# Reshaping a minibinder against a Coriobacteriia endonuclease

A glutamate projects from one helix of this Coriobacteriia endonuclease, placing a negative charge beside a hydrophobic patch and an open strand edge. That surface was the target for a 78-residue minibinder. All structures and binding effects described here came from computation, not experiment.

Target sequence: MNTNPTLQDRAVEAAARFLEVRGYETLATGWKSPETRGTIDLVARDPESDDLVFVDVSARPNSGAGFGDGRNDRETMELLAVSWLVENDFAESVGVRFDKISMIVVGEDRALLRHHINAFGEA

Starting binder: SSFEVKRRVVKKDGKEYAFFFFPFLPSGIFVIQFLPANVKVEDVLAFIKEKAGKSPDEITKEELKEILKEYLEELKAQ

Here is the predicted structure of the unmutated complex.
Amino acid sequence: MNTNPTLQDRAVEAAARFLEVRGYETLATGWKSPETRGTIDLVARDPESDDLVFVDVSARPNSGAGFGDGRNDRETMELLAVSWLVENDFAESVGVRFDKISMIVVGEDRALLRHHINAFGEA
Amino acid sequence: SSFEVKRRVVKKDGKEYAFFFFPFLPSGIFVIQFLPANVKVEDVLAFIKEKAGKSPDEITKEELKEILKEYLEELKAQ
């Protein structure tokens, strides 16, 4: 049994704080779908656009390998997002965005952070 | 020119919900819409083109939300 928060748990909390400082509203963290396998690390609302932002959060120790890409691919993020929308009774149309927040731990209480807006968009 | 719209179906309590993901090029922002599960992507695109009177590339997110709301209301009236 693991009773201590994992690196991932702490990274999600840090990502939520990072966005809250920037005016985002946190709607959920570590949300698991009753129907679909996987987890949405963070669901937030962008204060500027009122879009729902679904965030994949990753964190790595500073090993020289660089930032990670997280575990969810675009298709998984889309399935999780629609599951969240159904469970939360959102309206017929809503703006949605898929972001990544990646961290590299560089000290006991310090991490390098990148926020990639629309990180799952097509080119 | 057309843009790729993805359709996803989710079941809850025996009811099917169809979601359509509309990419907003060049922004990359998607708009999800609940529509009846029997709706085809091509029908949604035709409705958008008719109501907007312009290329999908030129539609704002707010315009699309309004158009899709109208479409859902028309489907409910059938």

The glutamate, target E78, formed salt bridges with binder K6 and R8, while binder V10, Y17, F19 and F21 covered the target patch of V82, L85 and V86. On the binder's third strand, F30 and I32 paired backbone to backbone with target V96 and V94. Each trial altered the parent, meaning the best binder so far.

## Trial 1

K12->E + F19->G + K61->N + L72->P had a negative predicted effect. Salt bridges to target E87 and D51 disappeared, and binder E12 now faced a like charge. Glycine gave up most of F19's hydrophobic packing, and proline may have strained the binder's second helix.

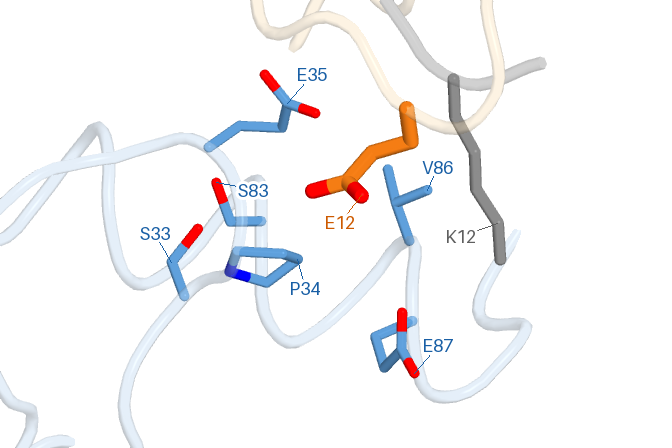
K12->E near target E35, V86 and E87, with the old side chain gray, the new one orange and target residues blue. The close-ups each come from a single predicted structure, whose polar contacts are dashed; the text goes by what most predictions agree on, which may be fewer bonds.

## Trial 2

R8->M + F19->W + V31->A + F34->Y was inferior by the score. Methionine lay against target E78 but could not pair with its charge, and tyrosine left target L85 for A91. Tryptophan reached target F90, apparently without compensating.

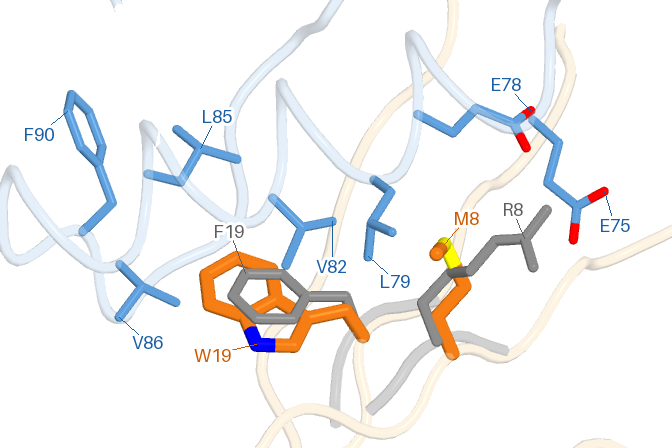
F19->W and R8->M beside target E78, L79, V82 and F90.

## Trial 3

The predicted effect of K12->A + Y17->D + F21->R + F34->I was strongly negative. The binder could no longer be placed reliably. One plausible cause is that charges replaced two rings that had covered target V82 and V86.

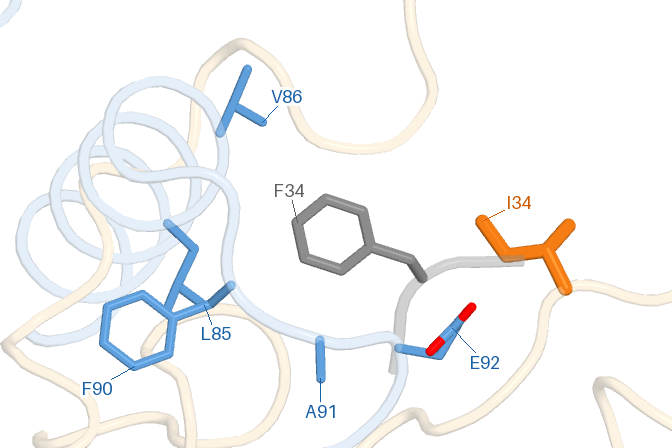
F34->I near target L85 and F90, with the variant laid onto the parent's pose.

## Trial 4

K6->E + I29->E was far inferior by the score. In the parent, these positions met target E78 and R97, but the variant gave no trustworthy arrangement. Added negative charge may have been repelled by this acidic site.

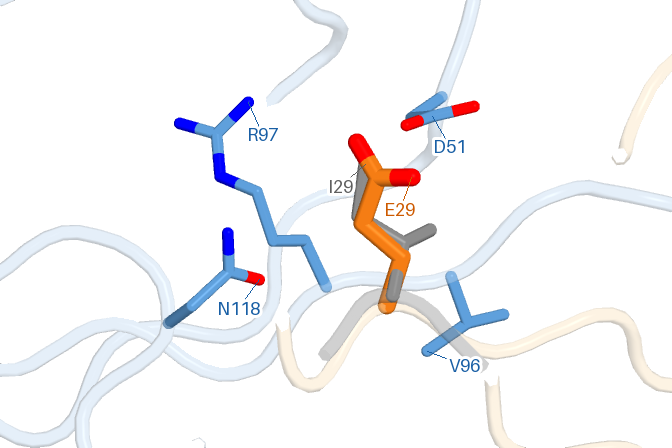
I29->E with target D51, R97 and N118.

## Trial 5

Y17->W + F21->G + I32->H + L72->Y came out about level with the parent. Glycine lost the packing on target E78 and V82. Histidine kept the strand pairing and added hydrogen bonds to target E92 and S93, while tryptophan and tyrosine met target F90 and A91. Gains and losses may have cancelled, and the parent stayed.

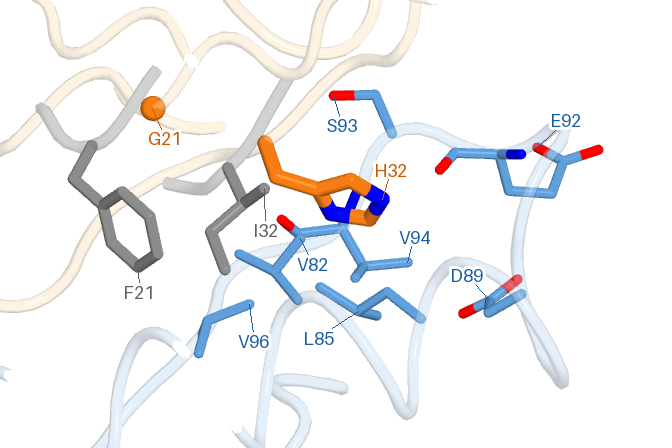
I32->H and F21->G among target V82, L85, E92, S93 and V94.

## Trial 6

For V10->I + K12->R + Q33->D + K65->L, the predicted effect was negative. Arginine kept the salt bridge to target E87 and added one to E35, and the other new side chains also gained interactions. The contacts do not explain this result.

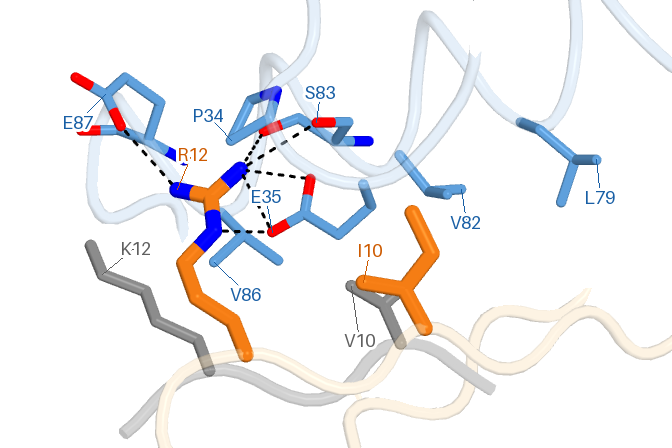
K12->R and V10->I facing target E35, V82, S83 and E87.

## Trial 7

F21->Y + I29->V + V31->P + F34->G proved inferior by the score. Tyrosine preserved the old ring's contacts, but glycine abandoned target L85, and binder R8 lost its bridge to target E78. Proline, lacking a backbone NH, may also have disturbed the pairing strand.

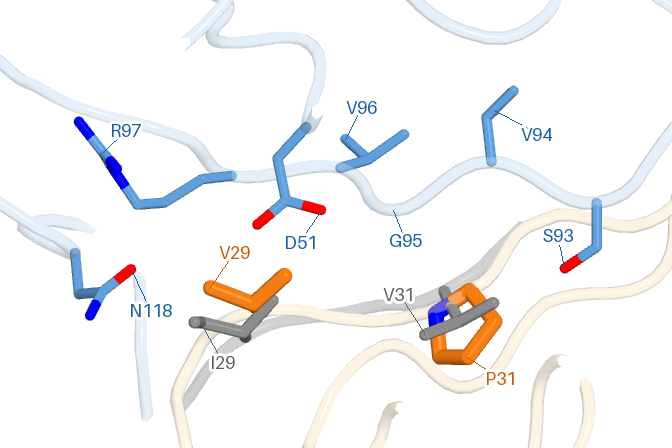
I29->V and V31->P along target V94, G95 and R97.

## Trial 8

K12->N + K65->T gave a negative predicted effect. Asparagine still touched target V86 but lost the salt bridge to E87. Threonine exchanged packing on target V94 for a backbone hydrogen bond to S93. The shorter, neutral residues probably replaced the lysines poorly in this pose.

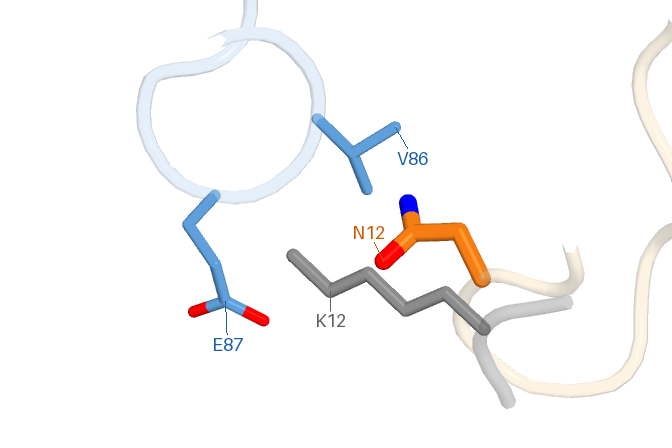
K12->N beside target V86 and E87.

## Trial 9

With K12->F + G28->A + F30->M + I32->T, the predicted effect was roughly neutral. The binder shifted, and positions 30 and 32 lost their backbone pairing, while F12 spread over target L79, V82, S83 and V86. This new packing may have offset the loss. The starting design remained the parent.

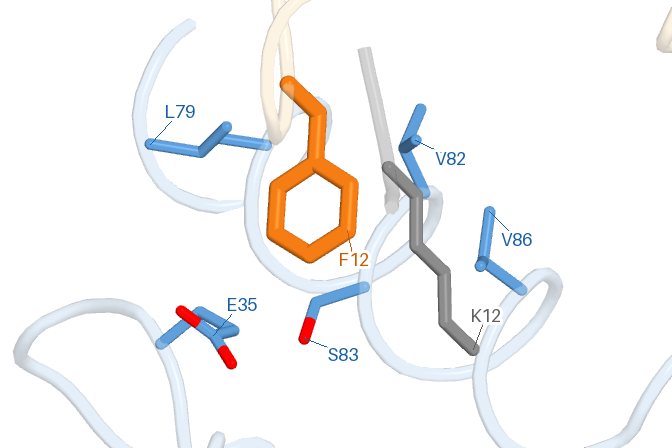
K12->F against target L79, V82 and V86, with the old binder laid onto the new pose.

## Trial 10

I29->T + I32->V + F34->M + L72->K was far superior by the score and became the parent. Where binder L72 had made no lasting contact, lysine formed a salt bridge with target E92 and a hydrogen bond to the A91 backbone. Valine kept the strand pairing, threonine stayed on target R97, and methionine met target A91 instead of L85. Binder Q33 also bonded to A91. A closer fit to this target loop likely helped, though no change was tested alone.

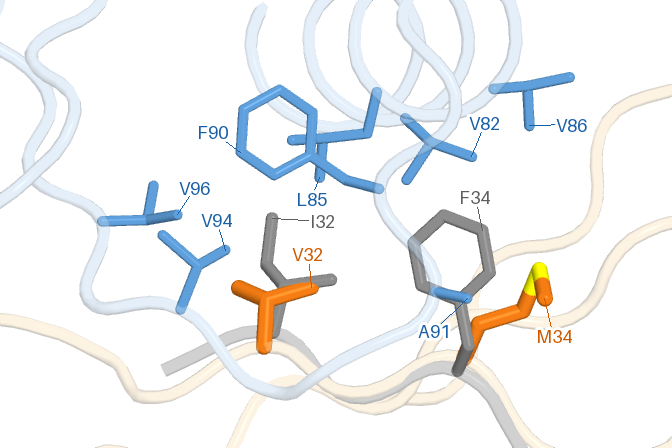
I32->V and F34->M near target L85, A91, V94 and V96.

## Trial 11

Against the new parent, G28->T + F30->I + Q33->V + K65->T had a negative predicted effect. Isoleucine retained the contacts with target V96 and F98, but valine could not make glutamine's hydrogen bonds to target A91 and S93. Binder T65 largely withdrew from target S93 and V94. Those losses apparently outweighed new packing by binder T28.

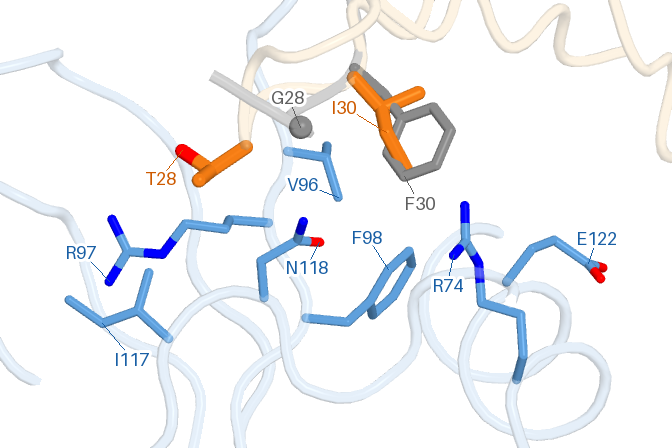
F30->I and G28->T beside target R97, F98 and N118.

## Trial 12

By the score, R8->V + V9->I + G28->Y + V32->N was far inferior. Removing arginine cost salt bridges to target E75 and E78, and asparagine lost the backbone pairing with target V94. Tyrosine found contacts around target E78 and F98, seemingly too little to replace both anchors.

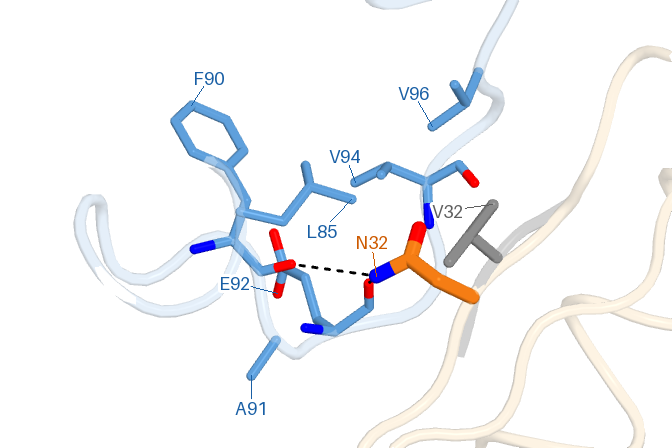
V32->N among target L85, V94 and V96.

## Trial 13

Y17->A + F19->W was inferior by the score. Tryptophan covered the same residues as phenylalanine, but position 17 and binder V10 both lost touch with target V86. Thinner coverage of that valine is a likely cause, although the larger ring may also have fitted poorly.

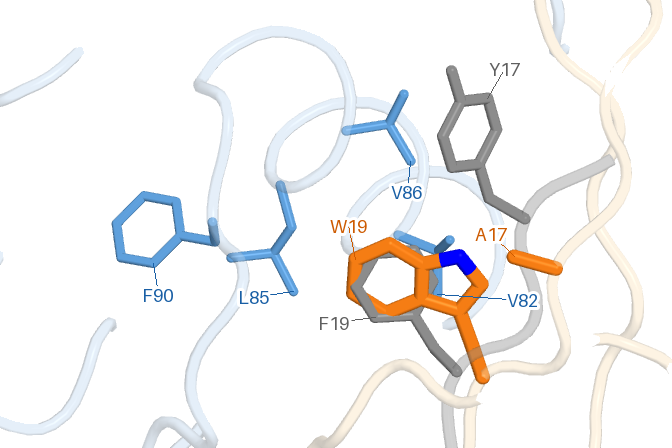
F19->W and Y17->A over target V82, L85 and V86.

## Trial 14

The predicted effect of P23->Q + F30->Y was positive, and both changes were carried forward. Tyrosine kept the pairing with target V96 and the packing on F98, while its hydroxyl allowed a hydrogen bond to E78. Glutamine reached the target F120 backbone from a previously unengaged position, and binder L25 and P26 met target E122. Either change, or both, could account for the gain.

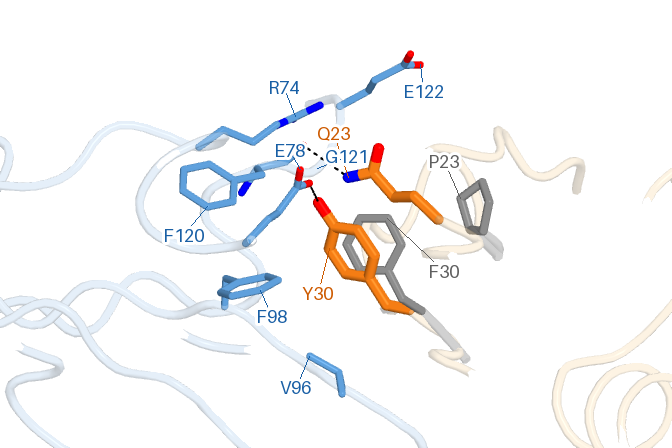
F30->Y and P23->Q with target E78, F98, F120 and E122.

## Trial 15

R8->M + Y17->L + S27->Q + T29->L was inferior to this parent by the score. Binder positions 17 and 27 kept their contacts, and L29 gained packing on target R97 and N118. Methionine forfeited the bridges to target E75 and E78, probably the main cost, even though binder K6 picked up E78.

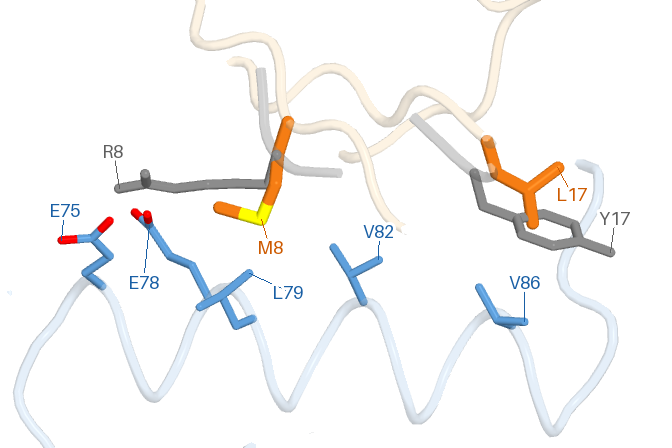
R8->M and Y17->L along target E75, E78 and V86.

## Trial 16

R8->V + P26->G + Y30->M + M34->Y had a strongly negative predicted effect. Target E78 lost both its arginine and tyrosine partners, and the hydrogen bonds to target F120 and E122 vanished. Binder Y34 only grazed target A91, where methionine had rested. Several parts of the interface seem to have loosened together.

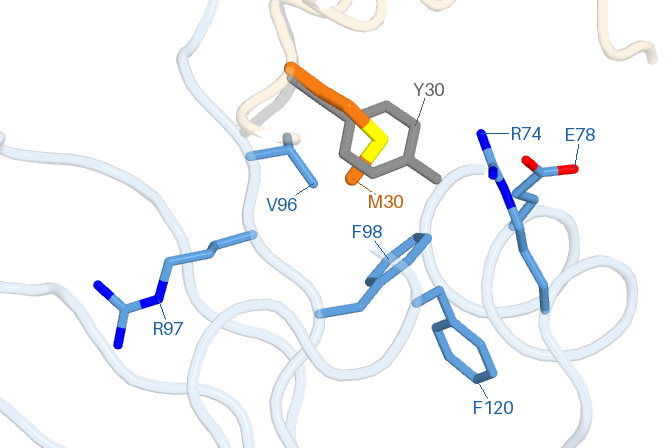
Y30->M near target E78, V96 and F98.

## Trial 17

For R8->V + P26->D + G28->D + Y30->L, the predicted effect was negative. Leucine preserved the strand pairing but offered target E78 no hydrogen bond. The arginine bridges and the backbone link to target E122 were also gone, and a bond from binder D28 to target N118 apparently fell short of replacing them.

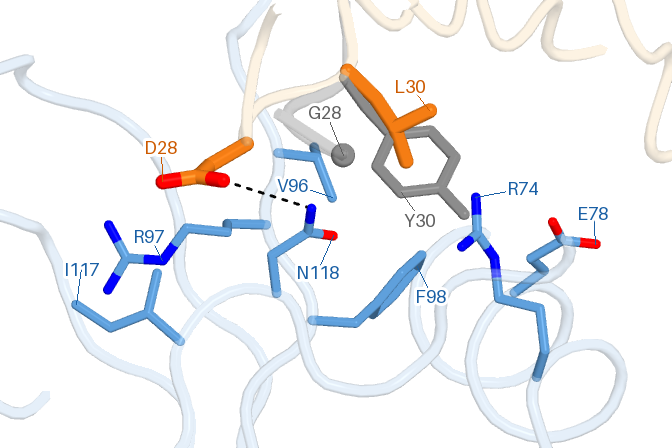
Y30->L and G28->D beside target E78, F98 and N118.

## Trial 18

F19->V + T29->H was inferior by the score. Histidine gained a hydrogen bond to target N118, but valine reached only target V82, whereas phenylalanine had also spanned L85 and V86. The lost hydrophobic coverage probably dominated.

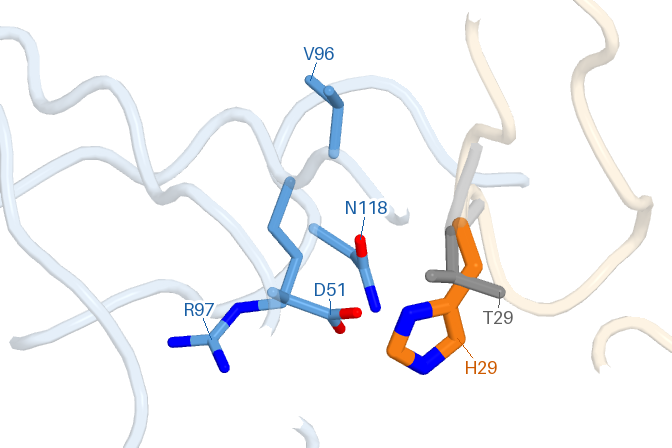
T29->H with target D51, R97 and N118.

## The final design and what the target favors

The best design came from trial 14 and was far superior to the start by the score. It carried P23->Q + I29->T + F30->Y + I32->V + F34->M + L72->K.

Final binder: SSFEVKRRVVKKDGKEYAFFFFQFLPSGTYVVQMLPANVKVEDVLAFIKEKAGKSPDEITKEELKEILKEYKEELKAQ

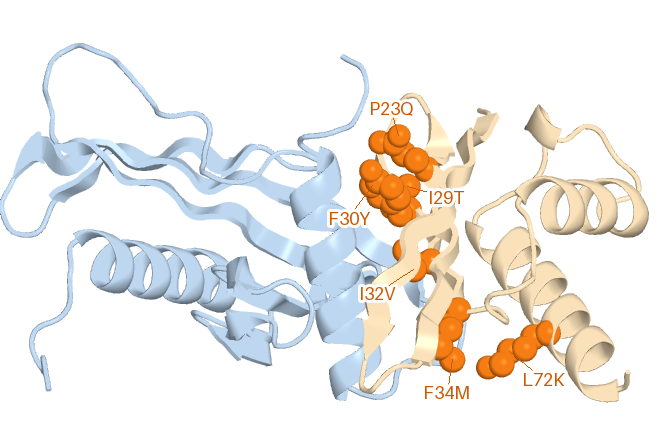
The final complex, with the target pale blue, the binder pale orange and side chains that differ from the start as orange spheres.

The predictions favor a binder strand that pairs with target V94 and V96, with a compact valine at binder position 32 and a tyrosine at 30 that can both pack and hydrogen bond. Over the target's hydrophobic patch they favor binder F19, supported by V10, Y17 and F21. Around this core they favor long, positive side chains: binder R8 for target E75 and E78, K12 for target E87, and K72 for target E92. Binder glutamines 23 and 33 bond to exposed target backbone, and binder M34 rests on target A91.

The predictions argue against acids facing the target's glutamates, charges over its hydrophobic patch, and proline in the pairing strand. Every variant that replaced binder R8 or F19 was inferior, whereas losing F21, K12 or even the strand pairing was tolerated in one combination each. Because changes always came in groups, these preferences for individual positions remain inferences.